The binder covers a mostly greasy patch on its target, the bacterial ribosomal silencing factor RsfS, a protein that keeps the two ribosomal subunits from joining. At the center is Phe110, with Val109 beside it and Leu112 and Leu115 further along the same helical stretch. Trp89 and Leu91, on neighboring strands, widen the patch. Charged target residues, including Arg108, Arg114, Glu82 and Asp93, lie around it. Everything below, structures and outcomes alike, is computed; no assay has tested any of it.

Target, RsfS: MERASADPRSPFATPFQLAQRAAALSSDKKSADIVILDLRELSSVTDFFVICSGRSDIQVRAICDHVTQELKAEGVVPLATEGVERGRWALLDFGDVVVHVFQEGVRRVFDLERLWLQAPRWTYESGSVIETAPV

The binder is a nanobody, numbered sequentially along the chain shown. In the starting model, Ile33, Val47 and Ile98 rest against the target's Phe110, while Ile100 and Met104 reach Trp89 and Leu91 respectively. Thr50 and Gln52 hydrogen-bond to the target's backbone, and Asp54 and Asp61 form salt bridges with Arg114 and Arg108. This design is the first template, and each trial edits the template of the moment.

Starting binder: EVQLQASGGGLVQPGGSLRLSCAASGIIVSDYIMSWYRQAPGKQREVVATIQPDGPTNYQDSVEGRFTISRDMAKNTVYLQMNSLKPEDTAVYFCNAIRILGSMKEYWGQGTQVTVSS

Co-folded model of the target and the binder:
């Protein structure tokens, strides 16, 4: 399947800027362990994952709602969403960026990041992204 | 049509063992993160074990060391070997397959009941 192209009318100049914005929005709702994975050399379907955690199903839903609402106000809507209502593993697919919001225990058992051990990655902390070594 | 057929549940005494099987058709199990979930009465469904497409496994803390997820590629089947069973392991167990290709492709099997009591 061909990789989705960036929407030419997107307010974000690059998919990485969209990923950074999604990370910041998840942090607004006290999401934990926010990681951005660069999949451009590893996946043909998306450019970046944003992976983060909530402590409860309620917080996972709140993170997802906030990210979706704020990005919509900025002109970006998801192509698909999955798992938001259950609040254990939610997926927000924006095309070039996919946001994964996990309940903490669920994240550990799935270990989604393992699929891309060589991916360049950043953590989001205190308003900044910090590049970290691949695991 | 994708089907995940879970089986192997039953009644067992504390300290006993069971092996659950999940026979898959319509998918190839090594293309998916294959998982076992369980749901006790009045509780939310929770993931207990996963096996990655490339083979590594992960376990919920409460079952690590007692449960082993594995697969047989020739039979396209995933197993959960459950040893040293405790009353707390009593639940309906479900097989799950997930692959992420921009959006999540997820399939669930029917549950199989595991009851641990004396």
């Amino acid at each position: 399947m061909e990789r989705a192209s960036a929407d030419p009318r997107s307010p974000f100049a690059t998919p990485f800027q969209l990923a950074q914005r999604a990370a910041a929005l998840s942090s607004d709702k006290k999401s934990a362990d926010i990681v951005i994975l660069d999949l451009r050399e590893l996946s043909s379907v998306t450019d970046f994952f944003v992976i983060c955690s909530g402590r409860s199903d309620i917080q996972v839903r709140a993170i997802c709602d906030h990210v979706t609402q704020e990005l919509k106000a900025e002109g970006v809507v998801p192509l698909a969403t999955e798992g938001v209502e259950r609040g254990r593993w939610a997926l927000l697919d924006f095309g070039d960026v996919v946001v994964h919001v996990f309940q903490e225990g669920v994240r550990r058992v799935f270990d989604l990041e393992r699929l891309w051990l060589q991916a360049p990655r950043w953590t989001y902390e205190s308003g900044s992204v910090i590049e970290t070594a691949p695991v | 049509e994708v089907q995940l057929q879970a089986s192997g549940g039953g009644l067992v005494q504390p300290g006993g063992s069971l092996r659950l099987s999940c026979a898959a058709s319509g998918i190839i199990v090594s293309d998916y993160i294959m998982s076992w979930y369980r749901q006790a009465p009045g509780k939310q469904r929770e993931v207990v074990a996963t096996i990655q497409p490339d083979g590594p496994t992960n376990y919920q803390d409460s079952v690590e060391g007692r449960f082993t997820i594995s697969r047989d590629m020739a039979k396209n089947t995933v197993y959960l070997q459950m040893n040293s069973l405790k009353p707390e392991d009593t639940a309906v167990y479900f097989c799950n397959a997930i692959r992420i290709l921009g959006s999540m492709k997820e399939y669930w099997g029917q549950g199989t009941q595991v009851t641990v009591s004396s």

## Trial 1: position 103

Problem. True or false: compared with the template, leucine in place of Ser103 changes predicted binding to the target very little.

Solution. True. Ser103 sits in CDR3 and has no steady contact with the target. Leu103 does hardly more, only grazing the target's Asp93. A greasy side chain probably gains little from so slight a contact with a charged residue. The template stays as it was.

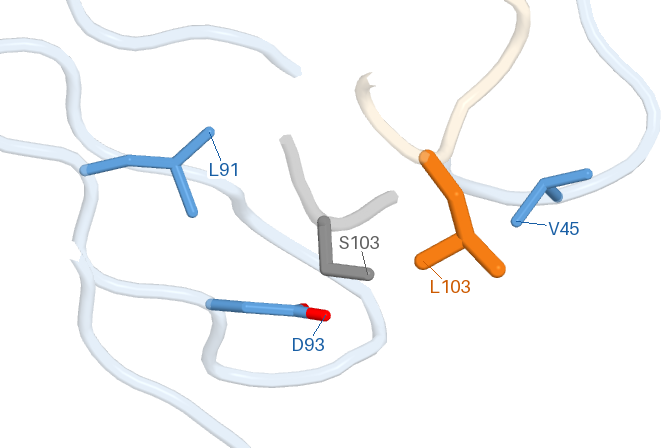
Leucine in place of Ser103, with the old side chain in gray, the new one in orange and the target's Val45, Leu91 and Asp93 in blue. Throughout, dashed lines are the polar contacts of just the one model drawn; some don't hold up in repeat predictions, and the text doesn't count them.

## Trial 2: position 103 again

Problem. Evaluate the effect of aspartate in place of Ser103 on the predicted affinity of the binder for the target.

Solution. No discernible effect on predicted affinity. The serine has no steady partner, and Asp103 finds only a glancing contact with the target's Val45. A negative charge is likely to add little where its one neighbor is a nonpolar residue. The template is unchanged, and Ser103 remains.

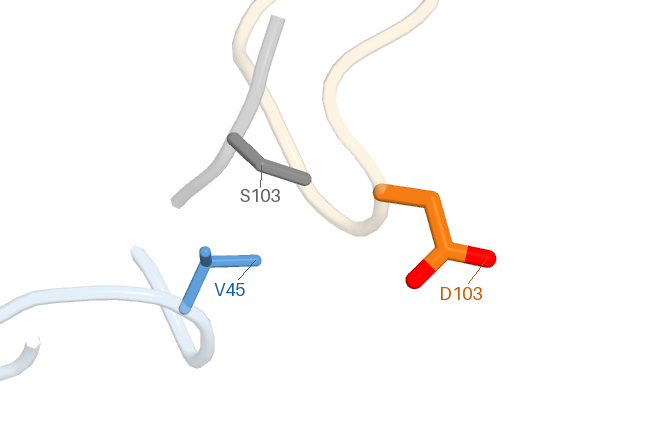
Aspartate in place of Ser103, with the old binder laid onto the new pose and the target's Val45 drawn.

## Trial 3: position 52

Problem. Would arginine in place of Gln52 strengthen how the binder is predicted to grip the target?

Solution. No, it weakens the predicted grip. In the template, the side chain of Gln52, in CDR2, hydrogen-bonds to the target's backbone at Phe110 and Asp111 and lies against Arg114. With Arg52 the model settles on no reliable placement, so no new contacts can be read. A plausible reason is charge: the edit brings a second positive group close to the target's Arg114. The template keeps Gln52.

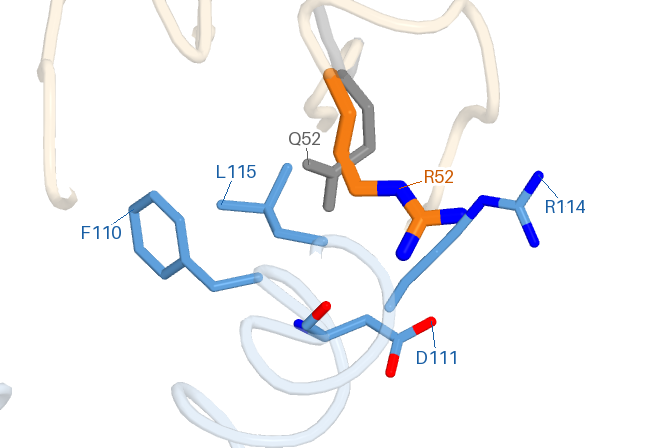
Arginine in place of Gln52, with the variant laid onto the earlier design's pose and the target's Phe110, Asp111, Arg114 and Leu115 drawn.

## Trial 4: positions 33 and 102

Problem. True or false: compared with the template, arginine in place of Ile33 together with serine in place of Gly102 changes predicted binding to the target very little.

Solution. False; predicted binding deteriorates, and by a large margin. Ile33, in CDR1, rests on the target's Phe110, while Gly102, in CDR3, makes only slight contact with Val45 and Val98. Neither replacement has a trustworthy modelled position. Putting a charge where a greasy residue met Phe110 may be costly, but the two edits came together and their shares cannot be separated. Neither is carried forward.

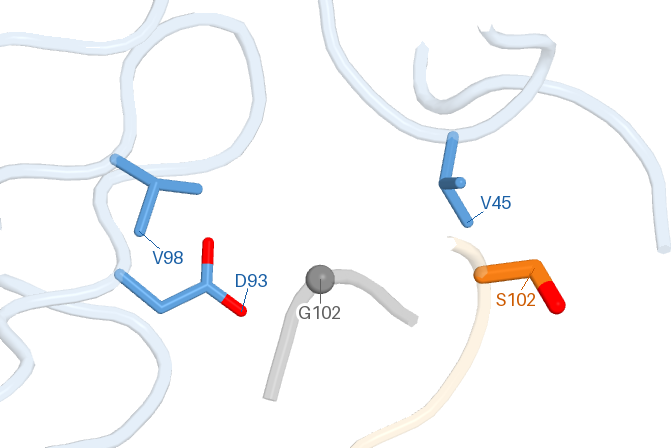
Serine in place of Gly102, with the variant laid onto the earlier design's pose and the target's Val45, Asp93 and Val98 drawn.

## Trial 5: position 58

Problem. Evaluate the effect of histidine in place of Asn58 on the predicted affinity of the binder for the target.

Solution. Predicted affinity decreases, and the drop is large. Asn58, at the end of CDR2, lies against the target's Val109. His58 has no dependable pose, so its contacts are unknown. The larger ring may simply fit poorly beside Val109. Asn58 stays in the template.

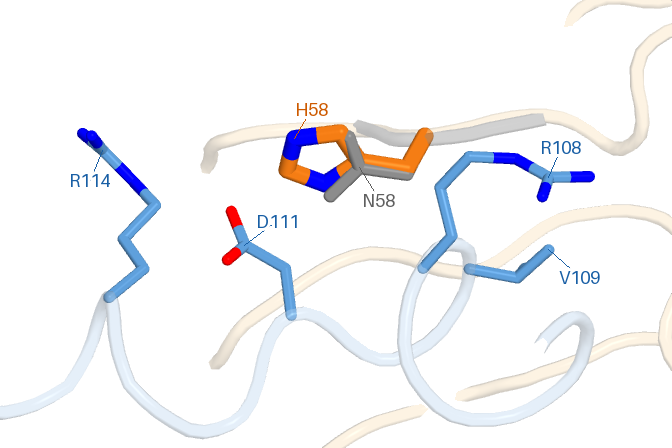
Histidine in place of Asn58, with the variant laid onto the earlier design's pose and the target's Arg108, Val109, Asp111 and Arg114 drawn.

## Trial 6: positions 35 and 98

Problem. Would tyrosine in place of Ser35, combined with valine in place of Ile98, strengthen how the binder is predicted to grip the target?

Solution. No, it weakens the predicted grip severely. Ser35, in CDR1, makes only marginal contact with Phe110, whereas Ile98, in CDR3, is pressed against both Trp89 and Phe110. The model places neither new side chain with confidence. One edit adds bulk near Phe110 and the other removes some, so either change of size could be at fault; the trial cannot say which. The template keeps Ser35 and Ile98.

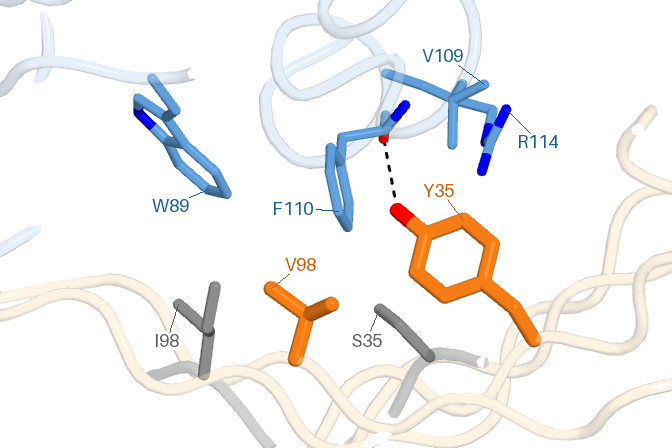
Valine in place of Ile98 and tyrosine in place of Ser35, with the target's Trp89, Val109, Phe110 and Arg114 drawn.

## Trial 7: positions 102 and 103

Problem. True or false: compared with the template, arginine in place of Gly102 together with leucine in place of Ser103 changes predicted binding to the target very little.

Solution. False; predicted binding improves plainly. Gly102 has only faint contacts with Val45 and Val98. Arg102 forms a salt bridge with the target's Asp93, and its side chain hydrogen-bonds to the backbone of Val45 and Gly95. Leu103 now lies against Glu82, and the binder's Met104 gains contact with Trp89. The opposite charges of Arg102 and Asp93 probably help. Leucine alone made little difference in Trial 1, so the gain seems to need the arginine, alone or in partnership. Both edits enter the template.

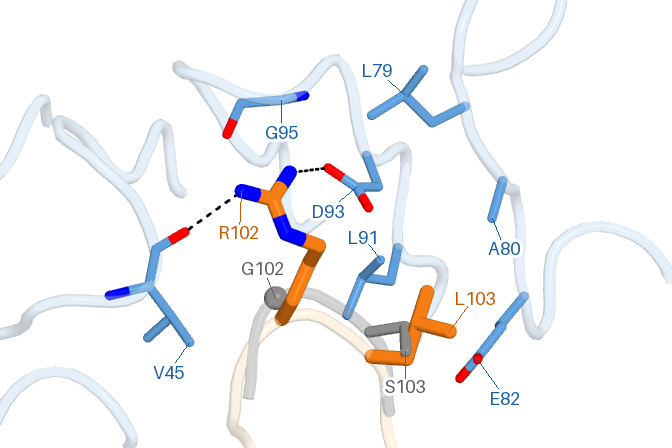
Arginine in place of Gly102 and leucine in place of Ser103, with the target's Val45, Leu79, Ala80, Glu82, Leu91, Asp93 and Gly95 drawn.

## Trial 8: positions 50 and 98

Problem. Evaluate the effect of isoleucine in place of Thr50, together with phenylalanine in place of Ile98, on the predicted affinity of the binder for the target.

Solution. Predicted affinity decreases greatly. Thr50, in CDR2, touches Val109 and Phe110 and hydrogen-bonds through its side chain to the backbone of Val109. Ile98 touches Trp89 in this template. Neither replacement is confidently placed. Isoleucine's side chain cannot make a hydrogen bond, which may account for part of the loss, though the phenylalanine edit could also contribute. The template from Trial 7 stands.

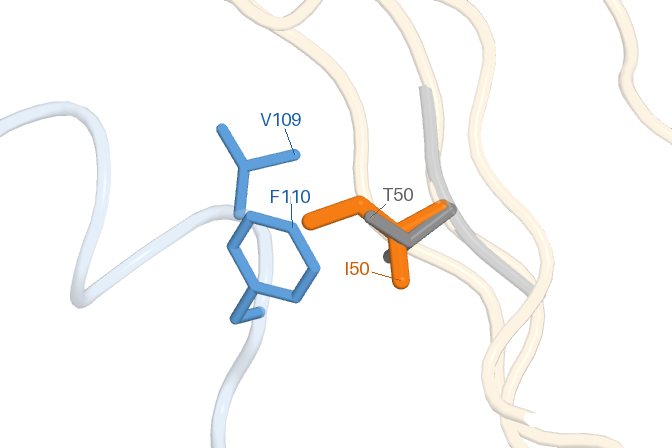
Isoleucine in place of Thr50, with the variant laid onto the earlier design's pose and the target's Val109 and Phe110 drawn.

## Trial 9: positions 50 and 53

Problem. Would methionine in place of Thr50, along with methionine in place of Pro53, strengthen how the binder is predicted to grip the target?

Solution. No, it weakens the predicted grip by a wide margin. Thr50 brings the same contacts as before, and Pro53, also in CDR2, sits against the target's Leu115. The poses of both methionines are unreliable. Like isoleucine, methionine cannot replace threonine's side-chain hydrogen bond to Val109, a likely handicap, but the Pro53 edit may share the blame. Both original residues remain in the template.

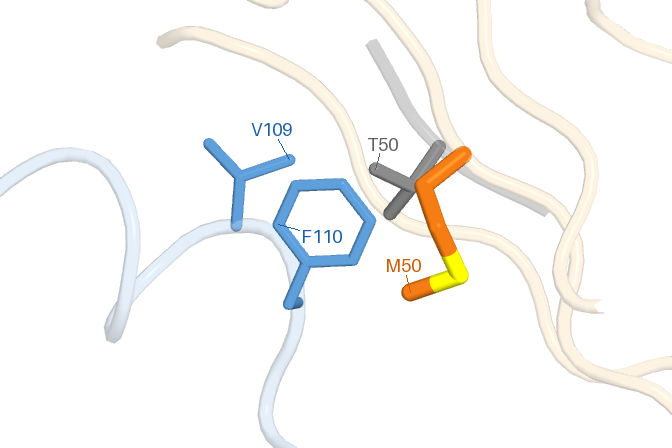
Methionine in place of Thr50, with the target's Val109 and Phe110 drawn.

## Trial 10: position 104

Problem. True or false: compared with the template, arginine in place of Met104 changes predicted binding to the target very little.

Solution. False; predicted binding improves by a large margin. Met104, in CDR3, lies against the target's Trp89 and Leu91. Arg104 keeps both contacts and adds a salt bridge with Glu82, a hydrogen bond from its own backbone to Glu82, and one from its side chain to the backbone of Trp89. Elsewhere, Arg102 gains contact with Val98, while the binder's Gln44 loses its hydrogen bond to Arg88. Pairing a positive charge with Glu82 is the likeliest source of the gain. Arg104 joins the template.

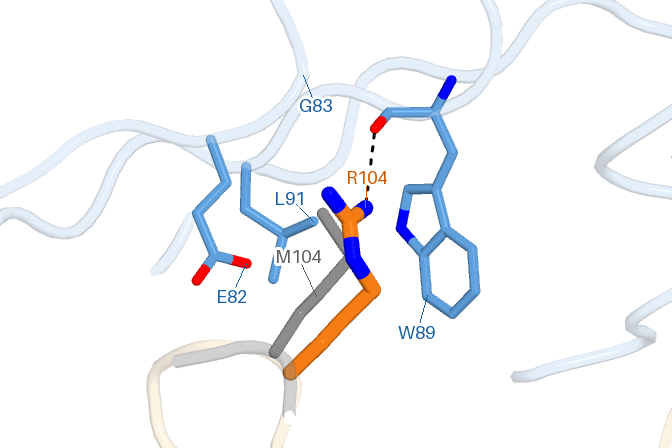
Arginine in place of Met104, with the target's Glu82, Gly83, Trp89 and Leu91 drawn.

## Trial 11: position 102 revisited

Problem. Evaluate the effect of glycine in place of Arg102 on the predicted affinity of the binder for the target.

Solution. Predicted affinity decreases greatly. In the template Arg102 holds its salt bridge with Asp93 and lies along Val45, Thr46, Gly95 and Val98. Gly102 leaves only weak contacts with Val45, Leu91 and Val98. Leu103 also loses Glu82, Arg104 its backbone hydrogen bond to Glu82, and Ile33 its contact with Leu115; Gln44 regains its bond to Arg88. Losing the charge pair with Asp93 probably matters most. This single edit shows that, with Leu103 and Arg104 present, the prediction depends on Arg102, which stays.

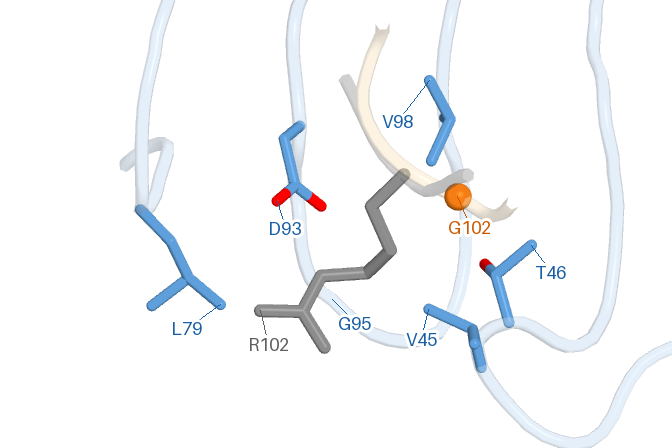
Glycine in place of Arg102, with the target's Val45, Thr46, Leu79, Asp93, Gly95 and Val98 drawn.

## Trial 12: positions 101 and 103

Problem. Would isoleucine in place of Leu101, together with asparagine in place of Leu103, strengthen how the binder is predicted to grip the target?

Solution. No, it weakens the predicted grip sharply. Leu101, in CDR3, only brushes Val45 and Phe49; Ile101 sits more firmly on Val45. Leu103 touches Glu82, Leu91 and Asp93, whereas Asn103 hydrogen-bonds to Glu82 and keeps Leu91 but loses Asp93. These modest exchanges do not explain so large a drop, and the edits cannot be told apart. The template retains both leucines.

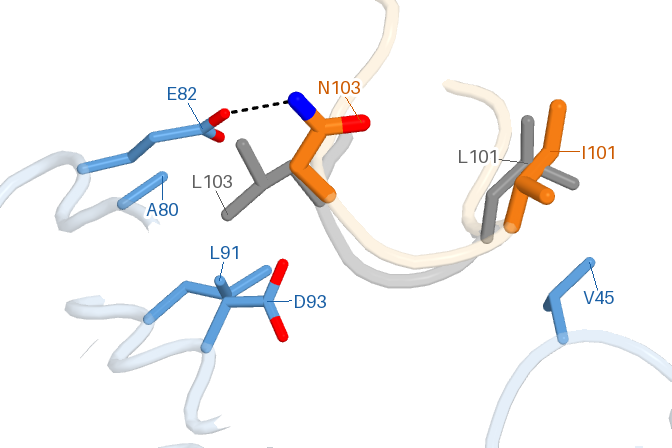
Asparagine in place of Leu103 and isoleucine in place of Leu101, with the target's Val45, Ala80, Glu82, Leu91 and Asp93 drawn.

## Trial 13: positions 58 and 105

Problem. True or false: compared with the template, glycine in place of Asn58 together with leucine in place of Lys105 changes predicted binding to the target very little.

Solution. False; predicted binding improves plainly. The contacts do not show why. Gly58 touches Val109 more lightly than Asn58 did, position 105 in CDR3 has no steady contact before or after, and the binder's Tyr37 loses Phe110. Trial 5 made position 58 larger and fared badly, so a small residue may suit it, but the leucine could equally be responsible. Both edits enter the template.

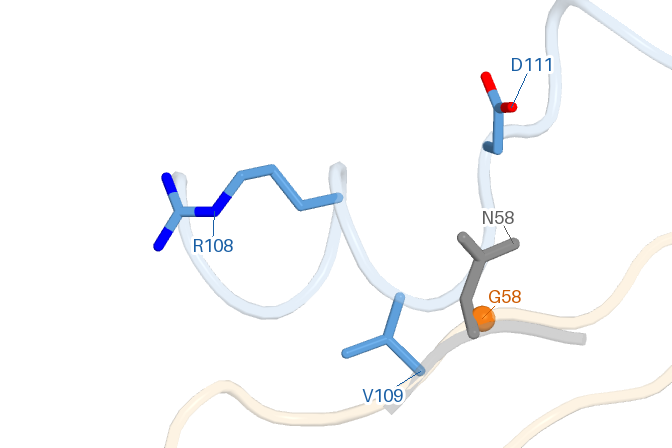
Glycine in place of Asn58, with the target's Arg108, Val109 and Asp111 drawn.

## Trial 14: positions 102 and 104

Problem. Evaluate the effect of tyrosine in place of Arg102, together with isoleucine in place of Arg104, on the predicted affinity of the binder for the target.

Solution. Predicted affinity decreases greatly. The two arginines supply the salt bridges with Asp93 and Glu82, as well as side-chain hydrogen bonds to the backbone of Val45 and Trp89. Neither replacement takes up a dependable pose. Neither carries a positive charge, so both charge pairs are gone, which probably explains much of the loss; the trial does not divide it between them. The template keeps both arginines.

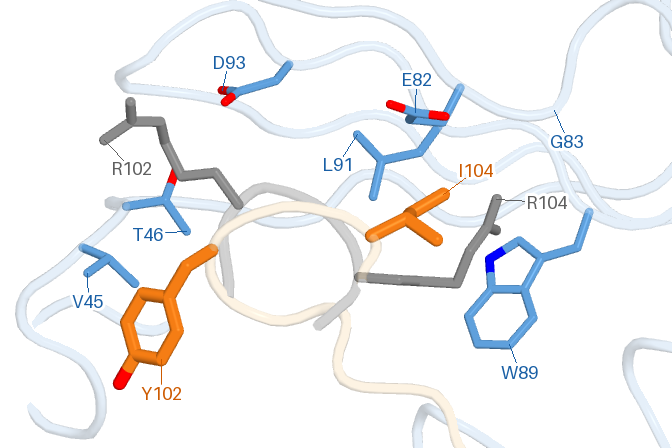
Tyrosine in place of Arg102 and isoleucine in place of Arg104, with the target's Val45, Thr46, Glu82, Gly83, Trp89, Leu91 and Asp93 drawn.

## Trial 15: position 59

Problem. Would isoleucine in place of Tyr59 strengthen how the binder is predicted to grip the target?

Solution. No, predicted binding stays roughly where it was. Tyr59, in CDR2, has only a light contact with the target's Val109, and Ile59 has the same. With so little contact at stake, the aromatic ring probably contributes little here. Tyr59 stays.

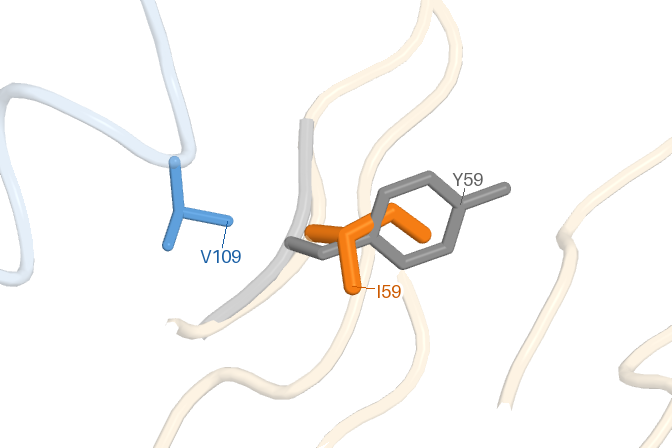
Isoleucine in place of Tyr59, with the target's Val109 drawn.

## What this target wants from a binder

The overall best is the template that emerged from Trial 13. It differs from the starting binder by Gly58, Arg102, Leu103, Arg104 and Leu105, and is predicted to bind far better.

Final binder: EVQLQASGGGLVQPGGSLRLSCAASGIIVSDYIMSWYRQAPGKQREVVATIQPDGPTGYQDSVEGRFTISRDMAKNTVYLQMNSLKPEDTAVYFCNAIRILRLRLEYWGQGTQVTVSS

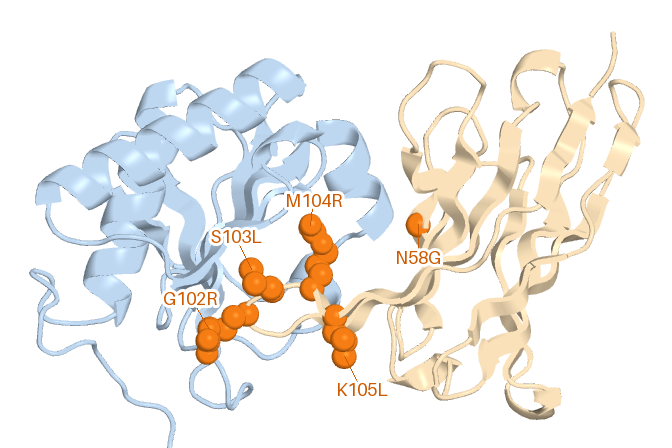
The whole final complex, with the target in pale blue, the binder in pale orange and the side chains that differ from the start as orange spheres.

The predictions favor a greasy center with charge pairs at its edge. Ile33, Val47, Ile98 and Ile100 cover the region around the target's Phe110, Trp89 and Leu112, and nonpolar side chains suit it. Arginine at 33 and changes of size at 98 went with large losses, though always alongside another edit.

In CDR2, position 50 appears to want a small side chain that can hydrogen-bond to the backbone of Val109; both greasy replacements came with heavy losses, each in a pair. Position 52 favors neutral, polar glutamine over arginine, which would crowd positive charge near Arg114. Pro53 and Pro56 rest on Leu115 and Arg114, and Asp61 pairs with Arg108. At 58, histidine is best avoided; glycine is acceptable, but its own benefit is unproven.

The clearest lesson is in CDR3. Arginine at 102 answers Asp93, and arginine at 104 answers Glu82 while still covering Trp89 and Leu91. Removing the first alone, or both together, is predicted to cost a great deal. Leucine at 103 did little by itself but belongs to the best design; asparagine there, paired with a change at 101, fared badly. Position 59 seems tolerant. The predictions therefore favor keeping the greasy center, placing positive charge opposite Asp93 and Glu82, and keeping added positive charge away from Arg114.